Client: The target is a DUF362 domain-containing protein from a termite gut metagenome.

Target sequence: MIPAHLESYYRPVTLRHGKSLKETKIHEAILDADVWINVPVLKHHGGANLSISMKNLMGIVWNRRYFHSHDLQQCIADICTLEKKPMLNVVDAYRLMKTNGPQGRTVADVVNTKAQFISQDIVAVDTAAAKFFNQVREMPLEIVGHLANGQALNLGTMNLDKLNVQRIRV

Starting minibinder: NNLVINLDDDDDDDDDDDLLEALSNLLPYVKDGLLIVIDPDGGELPLPDDFPSTDSNVDDAVSIRADIRRLAEYSFRLFDDDDDDD

A model of the two together, with the target as the first chain:
């Protein structure tokens, strides 16, 4: 397990193309890695609306509270402008929560969807996952604001017709 | 939920070669594309009707799934689940 609880493991980085997040501290294990693979779990998030590949990059940042107080949807897109990129995004969509229950802690409404979404295009993979999630709980793409913000920053495309999309059934 | 690999680490060169081979095999499908992997035993949810997807042939599908599984075996987590939501 890589240490993540001490600020000394995080290095300052300037995000030249960030709109709301322009400077941040990134964990050295990411900055020093030869290969980085982003492996998010598809889930609802109270602030971001969905937590997928783009939101998962918050996990490499020291001061995540800044995102929540400074346009969360834009900051999520901004962190993705980091010059060091994940080689691949692998979205785990094996189990989806249909509802959060009274306290958001029930497991009564789990849907066993048994799916994964995989791409280098972080916007496209999250768009596919969001459309998939919308079938279990209303989640129009426009309220997942970091998708459009990411596309506007040239991080990828929300138009899946631009990609070669293949289904794997094994 | 982040996997990092350091190629200059000589602890186990065979493991690094396997991971790099899996990545090399997957790149043609994911660089300008998107893979949707569905368990053949069936998920409870179909794909949305408007996905512009096509089926891979069986031999490619088996090979791709094996490469994905290889990558997943070496993942490391930087944070506990409760930190990931902030």
């Amino acid at each position: 397990m890589i240490p993540a609880h001490l600020e000394s493991y995080y290095r300052p980085v300037t995000l030249r193309h960030g709109k709301s997040l322009k400077e941040t501290k990134i964990h050295e294990a990411i900055l020093d890695a030869d290969v980085w693979i982003n492996v998010p779990v598809l889930k609802h998030h109270g602030g971001a609306n969905l937590s997928i590949s783009m939101k998962n990059l918050m996990g490499i940042v020291w001061n995540r509270r800044y995102f929540h107080s400074h346009d969360l949807q834009q900051c999520i897109a901004d962190i993705c402008t980091l010059e060091k990129k994940p080689m691949l995004n692998v979205v785990d969509a094996y189990r989806l929560m249909k509802t959060n229950g009274p306290q958001g802690r029930t497991v009564a409404d789990v849907v066993n969807t048994k799916a994964q979404f995989i791409s280098q295009d972080i916007v496209a993979v999250d768009t596919a996952a969001a459309k998939f999630f919308n079938q279990v709980r209303e989640m129009p793409l426009e309220i997942v604001g970091h998708l459009a913000n990411g596309q506007a920053l040239n991080l990828g495309t929300m138009n899946l017709d631009k990609l070669n999309v293949q289904r794997i059934r094994v | 939920n982040n996997l990092v690999i350091n190629l200059d680490d000589d602890d186990d060169d065979d493991d690094d070669d396997d991971l790099l081979e899996a990545l090399s095999n997957l790149l043609p499908y994911v660089k300008d594309g998107l893979l949707i992997v569905i368990d053949p035993d069936g998920g409870e949810l179909p794909l949305p009707d408007d996905f512009p997807s096509t089926d891979s042939n069986v031999d490619d599908a088996v090979s791709i799934r094996a490469d994905i599984r290889r990558l997943a075996e070496y993942s490391f987590r930087l944070f506990d689940d409760d930190d990931d939501d902030d």

Consultant: All structures and binding effects discussed here are predictions, and none has been measured.

Client: What does Asp11Met do in the binder?

Consultant: Predicted affinity is essentially unchanged. Position 11 lies in a loop, and neither aspartate nor methionine keeps any lasting contact with the target. The starting design remains the parent sequence.

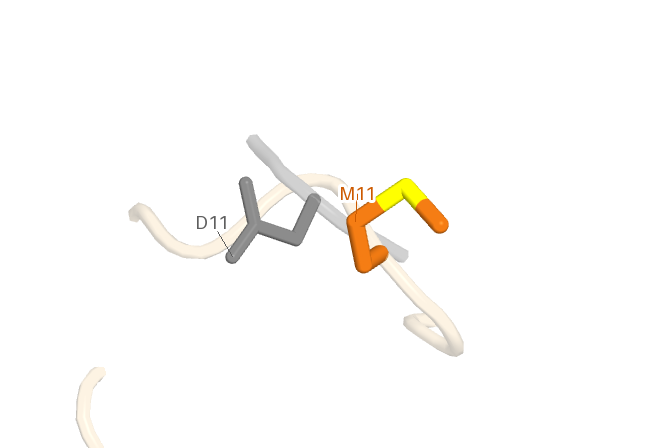
Asp11Met, with the old side chain gray and the new orange; target residues, blue in these close-ups, are too distant to appear here. In every panel, a dashed line is a polar contact in that particular model; the description keeps to bonds found in a majority of the models.

Client: How about Ile38Val?

Consultant: It ranks about the same, so Ile38 stays. This residue in the binder's second strand pairs through its backbone with target Ile168. Valine keeps that pairing, extends it to Val170 and rests against Arg169. Both side chains are beta-branched and suit a strand, which may make them interchangeable.

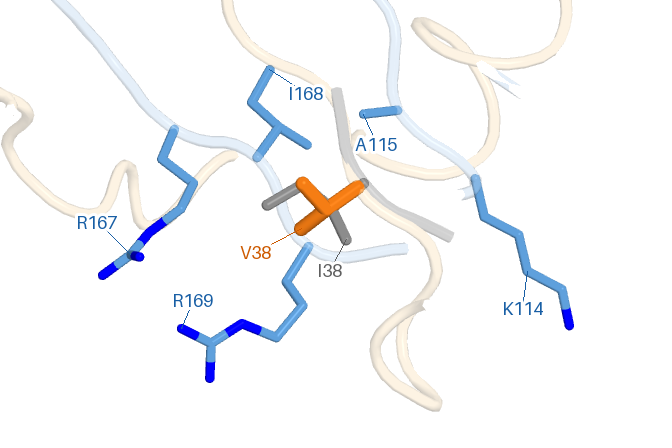
Ile38Val beside target Lys114, Ala115, Arg167, Ile168 and Arg169.

Client: And Ile5Met, in the first strand?

Consultant: Predicted affinity holds level, and the edit is not kept. Like isoleucine, methionine makes backbone hydrogen bonds with target Asp34 and Val35 and lies against Val35. Either hydrophobic shape seems adequate.

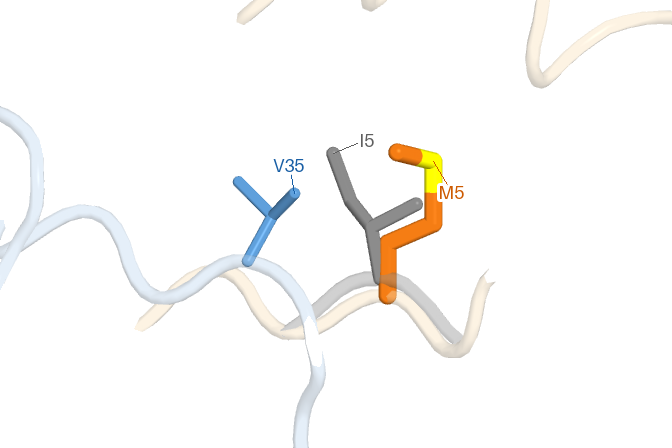
Ile5Met next to target Val35.

Client: What happens with Leu3Ile?

Consultant: The variant ranks alongside the parent sequence, which stays in place. Isoleucine preserves this first-strand residue's backbone pairing and side-chain contact with target Ile37. It also reaches target Val39, without an evident benefit.

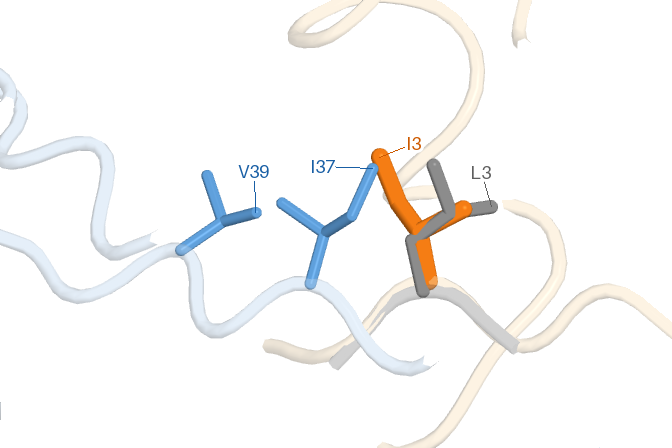
Leu3Ile with target Ile37 and Val39.

Client: What about Asp83Glu, in the acidic tail?

Consultant: Predicted affinity hardly moves, so Asp83 is retained. Aspartate only grazes target Arg64, while the longer glutamate meets His45 and forms a salt bridge with Lys55. An ion pair on a flexible tail may repay little more than the cost of displacing water and restricting motion.

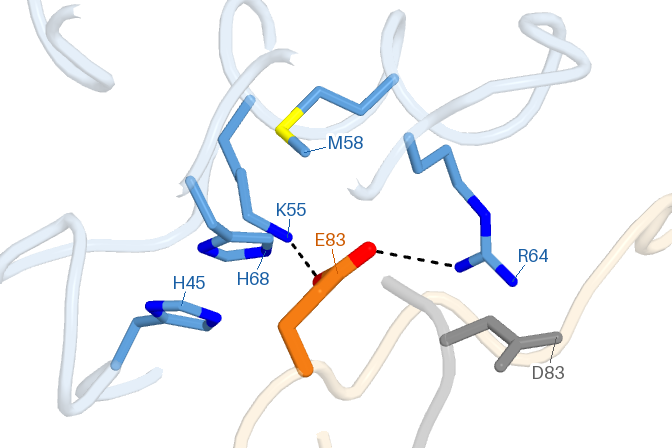
Asp83Glu near target His45, Lys55, Met58, Arg64 and His68, with the old binder overlaid on the new pose.

Client: How does Arg65Lys fare?

Consultant: Predicted affinity rises, and this variant becomes the parent sequence. Arginine, in the binder's second helix, hydrogen-bonds to target Tyr94 and leans on Val170. Lysine gives up Tyr94, stays against Val170 and bonds to its backbone. The smaller charged group may fit better at this end of the target chain. Elsewhere, binder Leu23 meets target Leu88 and binder Ser75 meets target Val39, but those contacts also appeared in variants that ranked no better.

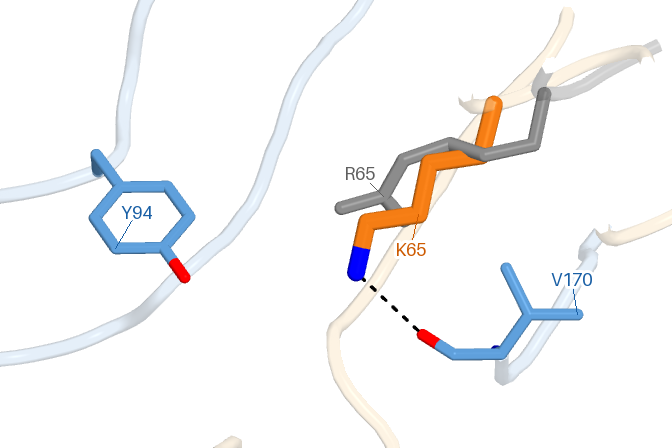
Arg65Lys with target Tyr94 and Val170.

Client: What does Ser56Asp do on that background?

Consultant: It ranks worse and is dropped. Serine, in a binder loop, makes a backbone hydrogen bond with target Arg167, whereas aspartate scarcely reaches that residue. The neighbouring binder Asp55 also loses its salt bridge to Arg167. An acid might seem attractive near arginine, but here it appears to unsettle a loop that was already well placed.

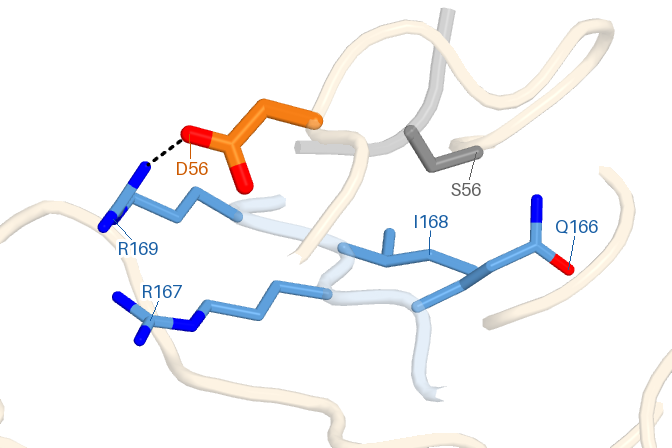
Ser56Asp beside target Gln166, Arg167, Ile168 and Arg169.

Client: And Asp81Glu?

Consultant: There is no real change in predicted affinity, so the parent sequence stands. Aspartate has no stable partner on the target, and glutamate gains a salt bridge with target Lys43. As at position 83, a new ion pair in the tail seems to count for little.

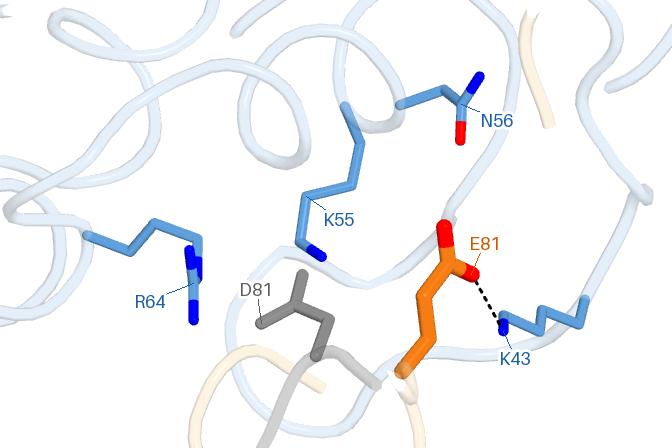
Asp81Glu near target Lys43, Lys55, Asn56 and Arg64.

Client: What comes of Pro40Arg?

Consultant: Predicted affinity falls sharply, and Pro40 stays. Proline sits against target Val170 in the loop just after the second strand. Arginine keeps that contact, adds Tyr94 and hydrogen-bonds to Gln116 and the backbone of Lys114. Further away, however, binder Val30 loses its hold on target Ser119 and Gln120. The local gains do not explain the fall; proline's rigidity may be what positions this stretch of the binder.

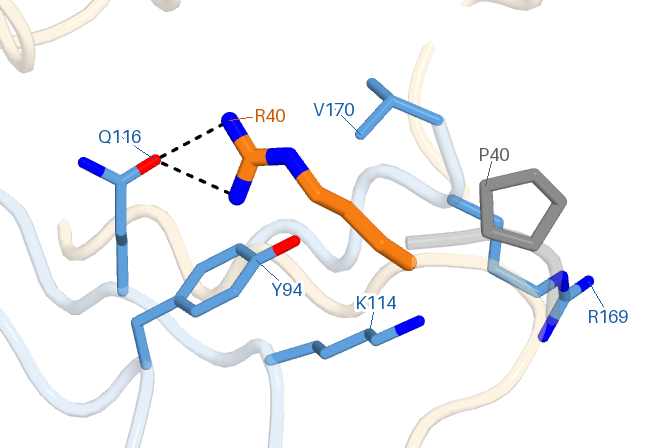
Pro40Arg among target Tyr94, Lys114, Gln116, Arg169 and Val170.

Client: How about Leu45Tyr?

Consultant: Predicted affinity is higher, so the parent sequence now carries Tyr45 as well as Lys65. Leucine, in a binder loop, touches target Thr113, Phe132, Gln135 and Val136. Tyrosine keeps Gln135 and Val136 but exchanges the others for Val111. Its broad ring may cover this partly hydrophobic patch better. The following loop also seems to settle, with new hydrogen bonds from the backbones of binder Leu47 and Pro52 to target Gln135 and Arg167, respectively.

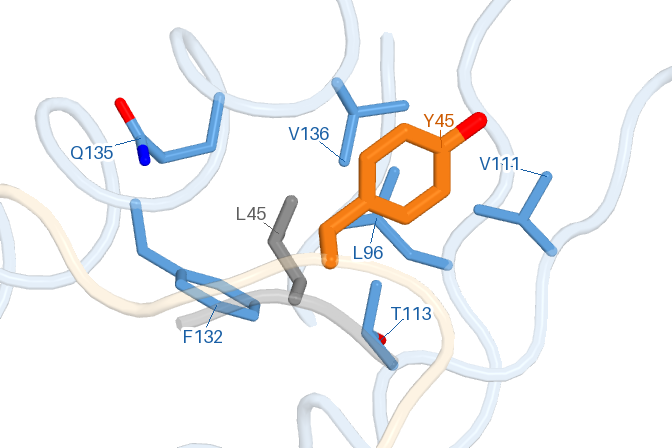
Leu45Tyr with target Leu96, Val111, Thr113, Phe132, Gln135 and Val136.

Client: What does Ile38Val do with those edits in place?

Consultant: Again it ranks about level and is not adopted. Both residues lie against target Arg167 and Arg169 and pair with the backbone of Ile168 and Val170. Isoleucine's extra carbon appears dispensable.

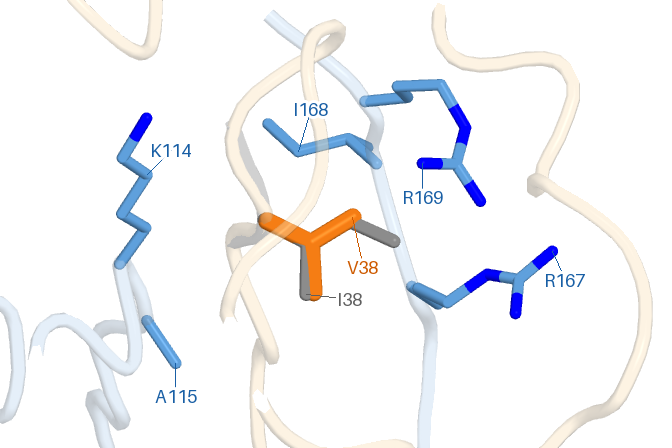
Ile38Val on the updated parent sequence, beside target Lys114, Ala115, Arg167, Ile168 and Arg169.

Client: And Leu34Val, earlier in that strand?

Consultant: Predicted affinity is much the same, and Leu34 remains. Leucine nestles among target Ser119, Ala124, Val125, Ala128 and Val165. The shorter valine no longer reaches Val125 or Ala128 but preserves backbone pairing with Asn164 and Gln166. Its preference for strands may offset the lost packing.

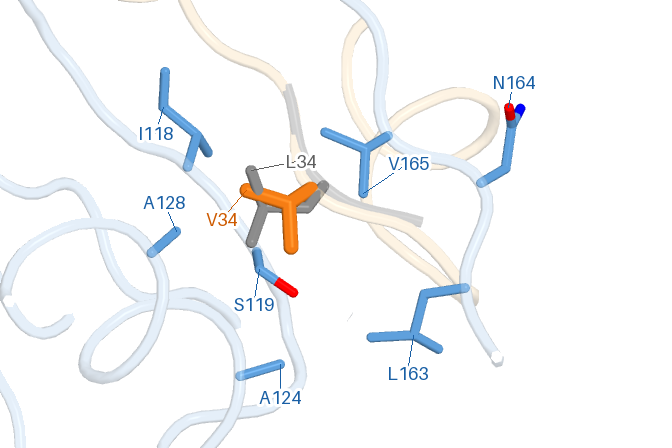
Leu34Val with target Ile118, Ser119, Ala124, Ala128, Leu163, Asn164 and Val165.

Client: What about its neighbour, with Leu35Tyr?

Consultant: That variant ranks far worse and is set aside. Both residues pair with the backbone of target Ile118 and touch Gln166 and Ile168. With tyrosine, though, binder Val37 and Ala61 lose contact with Ile168. The bulky, polar-tipped ring probably disturbs the hydrophobic cluster around that target residue.

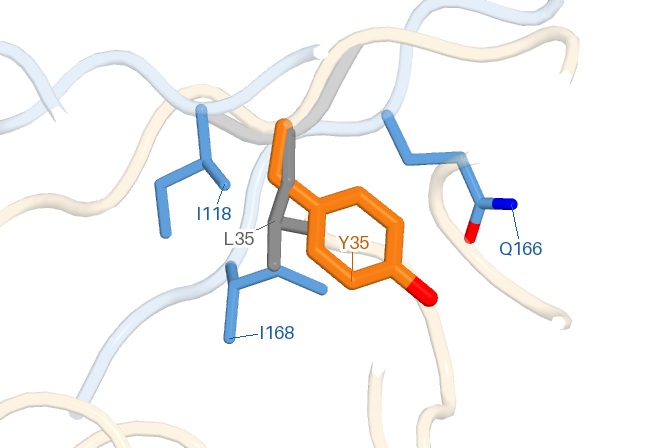
Leu35Tyr against target Ile118, Gln166 and Ile168.

Client: How does Asp8Pro turn out?

Consultant: Predicted affinity is lower, so Asp8 is retained. This loop aspartate sits near the like charge of target Asp34, and proline removes that apparent repulsion without making a steady contact. Binder Ala61 and Ile64 also leave target Ile168. The cause is unclear, though proline may constrain the loop unfavorably as it exits the first strand.

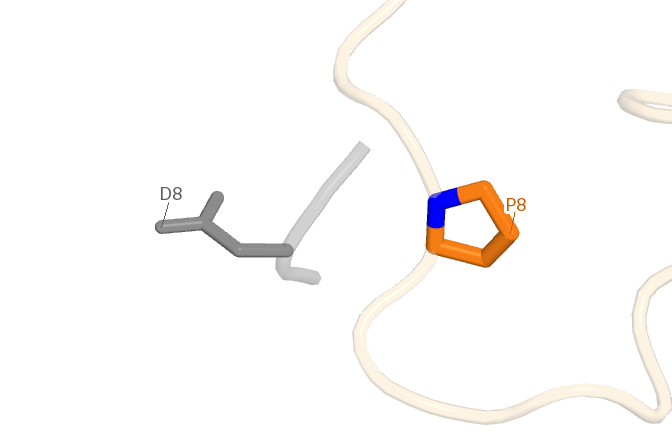
Asp8Pro, with the old binder overlaid on the new pose and no target residue near enough to show.

Client: What happens with Leu35Glu?

Consultant: Predicted affinity falls steeply, and the parent sequence is kept. Glutamate retains leucine's contacts with target Ile118, Gln166 and Ile168, but it brings a charge into hydrophobic surroundings without a salt bridge. Binder Val37 again loses target Ile168. Together with tyrosine, this suggests the site needs a nonpolar side chain of moderate size.

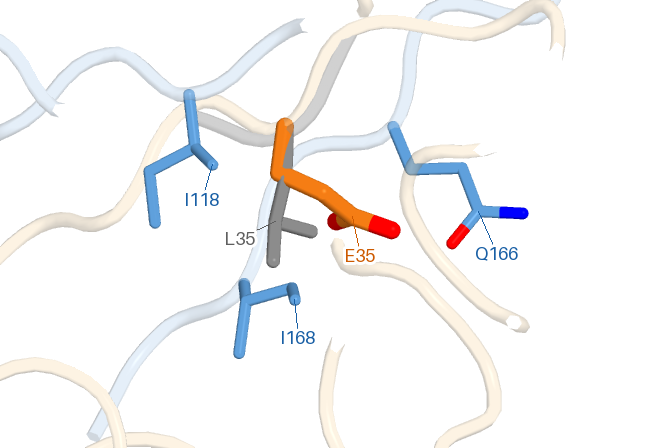
Leu35Glu against target Ile118, Gln166 and Ile168.

Client: And Ile36Glu?

Consultant: It ranks worse, so Ile36 stays. In this second-strand position, isoleucine lies against target Phe117, Val165 and Arg167 and pairs with the backbone of Gln166 and Ile168. Glutamate keeps all that and adds a salt bridge to Arg167. The bridge presumably cannot repay the cost of placing a charge beside Phe117 and Val165.

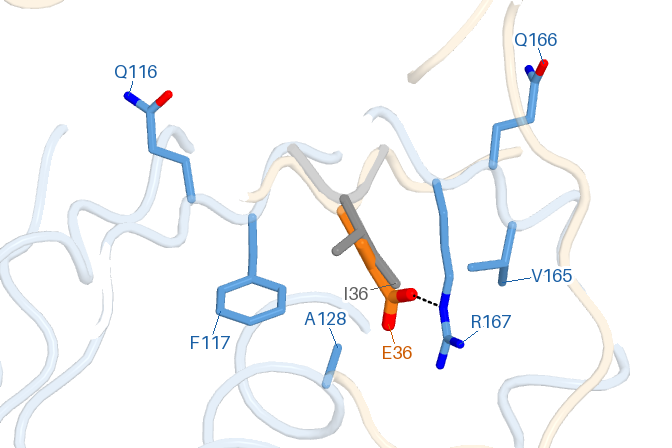
Ile36Glu among target Gln116, Phe117, Ala128, Val165, Gln166 and Arg167.

Client: What does Asn6Gln do?

Consultant: Predicted affinity falls, and the edit is discarded. Asparagine, just past the first strand, hydrogen-bonds to the backbone of target Asp34. Glutamine loses the bond and only brushes target Asp32, Ala33 and Asp34. The same amide on a longer arm probably misses the required geometry.

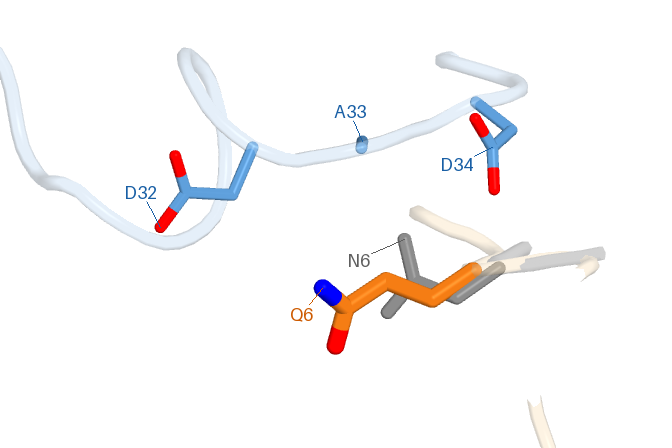
Asn6Gln near target Asp32, Ala33 and Asp34.

Client: How about Leu35Asp?

Consultant: Predicted affinity is far lower, and Leu35 is kept. Aspartate loses leucine's backbone pairing with target Ile118 and its packing against Ile168, making only glancing contact with Ile118, Asn164 and Gln166. Short, charged and poorly suited to strands, it fits the inference that this site needs leucine-like chemistry.

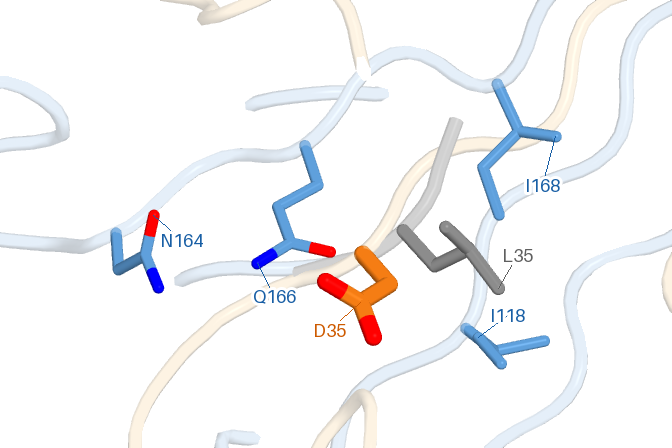
Leu35Asp near target Ile118, Asn164, Gln166 and Ile168.

Client: Which design comes out best overall?

Consultant: The one with Leu45Tyr+Arg65Lys. It ranks far better than the starting design in predicted affinity, and its interface is modelled with confidence.

Final sequence: NNLVINLDDDDDDDDDDDLLEALSNLLPYVKDGLLIVIDPDGGEYPLPDDFPSTDSNVDDAVSIKADIRRLAEYSFRLFDDDDDDD

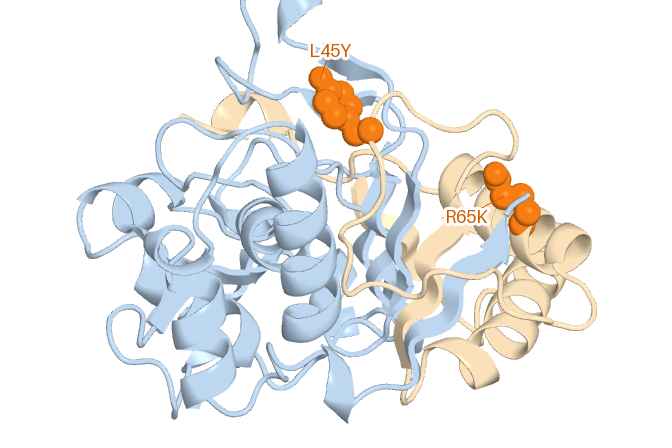
The final complex, with the target pale blue, the binder pale orange and the changed side chains as orange spheres.

Client: So what does this target want from a binder?

Consultant: The predictions favor strands that pair with the target's backbone and carry hydrophobic side chains. Binder residues 1 to 5 run along target Asp34 to Val39, while binder residues 34 to 38 lie between the target strands bearing Ile118 and Ile168. Position 35 is best left as leucine, and position 36 prefers isoleucine to an acid. Positions 3, 5, 34 and 38 tolerate the similar hydrophobic residues tried.

Around those strands, the predictions favor binder Tyr45 against target Val111, Gln135 and Val136, and binder Lys65 beside target Val170. They also favor keeping Asn6, Asp8, Pro40 and Ser56, which probably help shape the binder's loops.

The edits to avoid are acids at 35, 36 or 56, tyrosine at 35, glutamine at 6, proline at 8 and arginine at 40. New salt bridges from the tail bring no clear predicted gain, so a contact gained is not in itself a sign of a better design.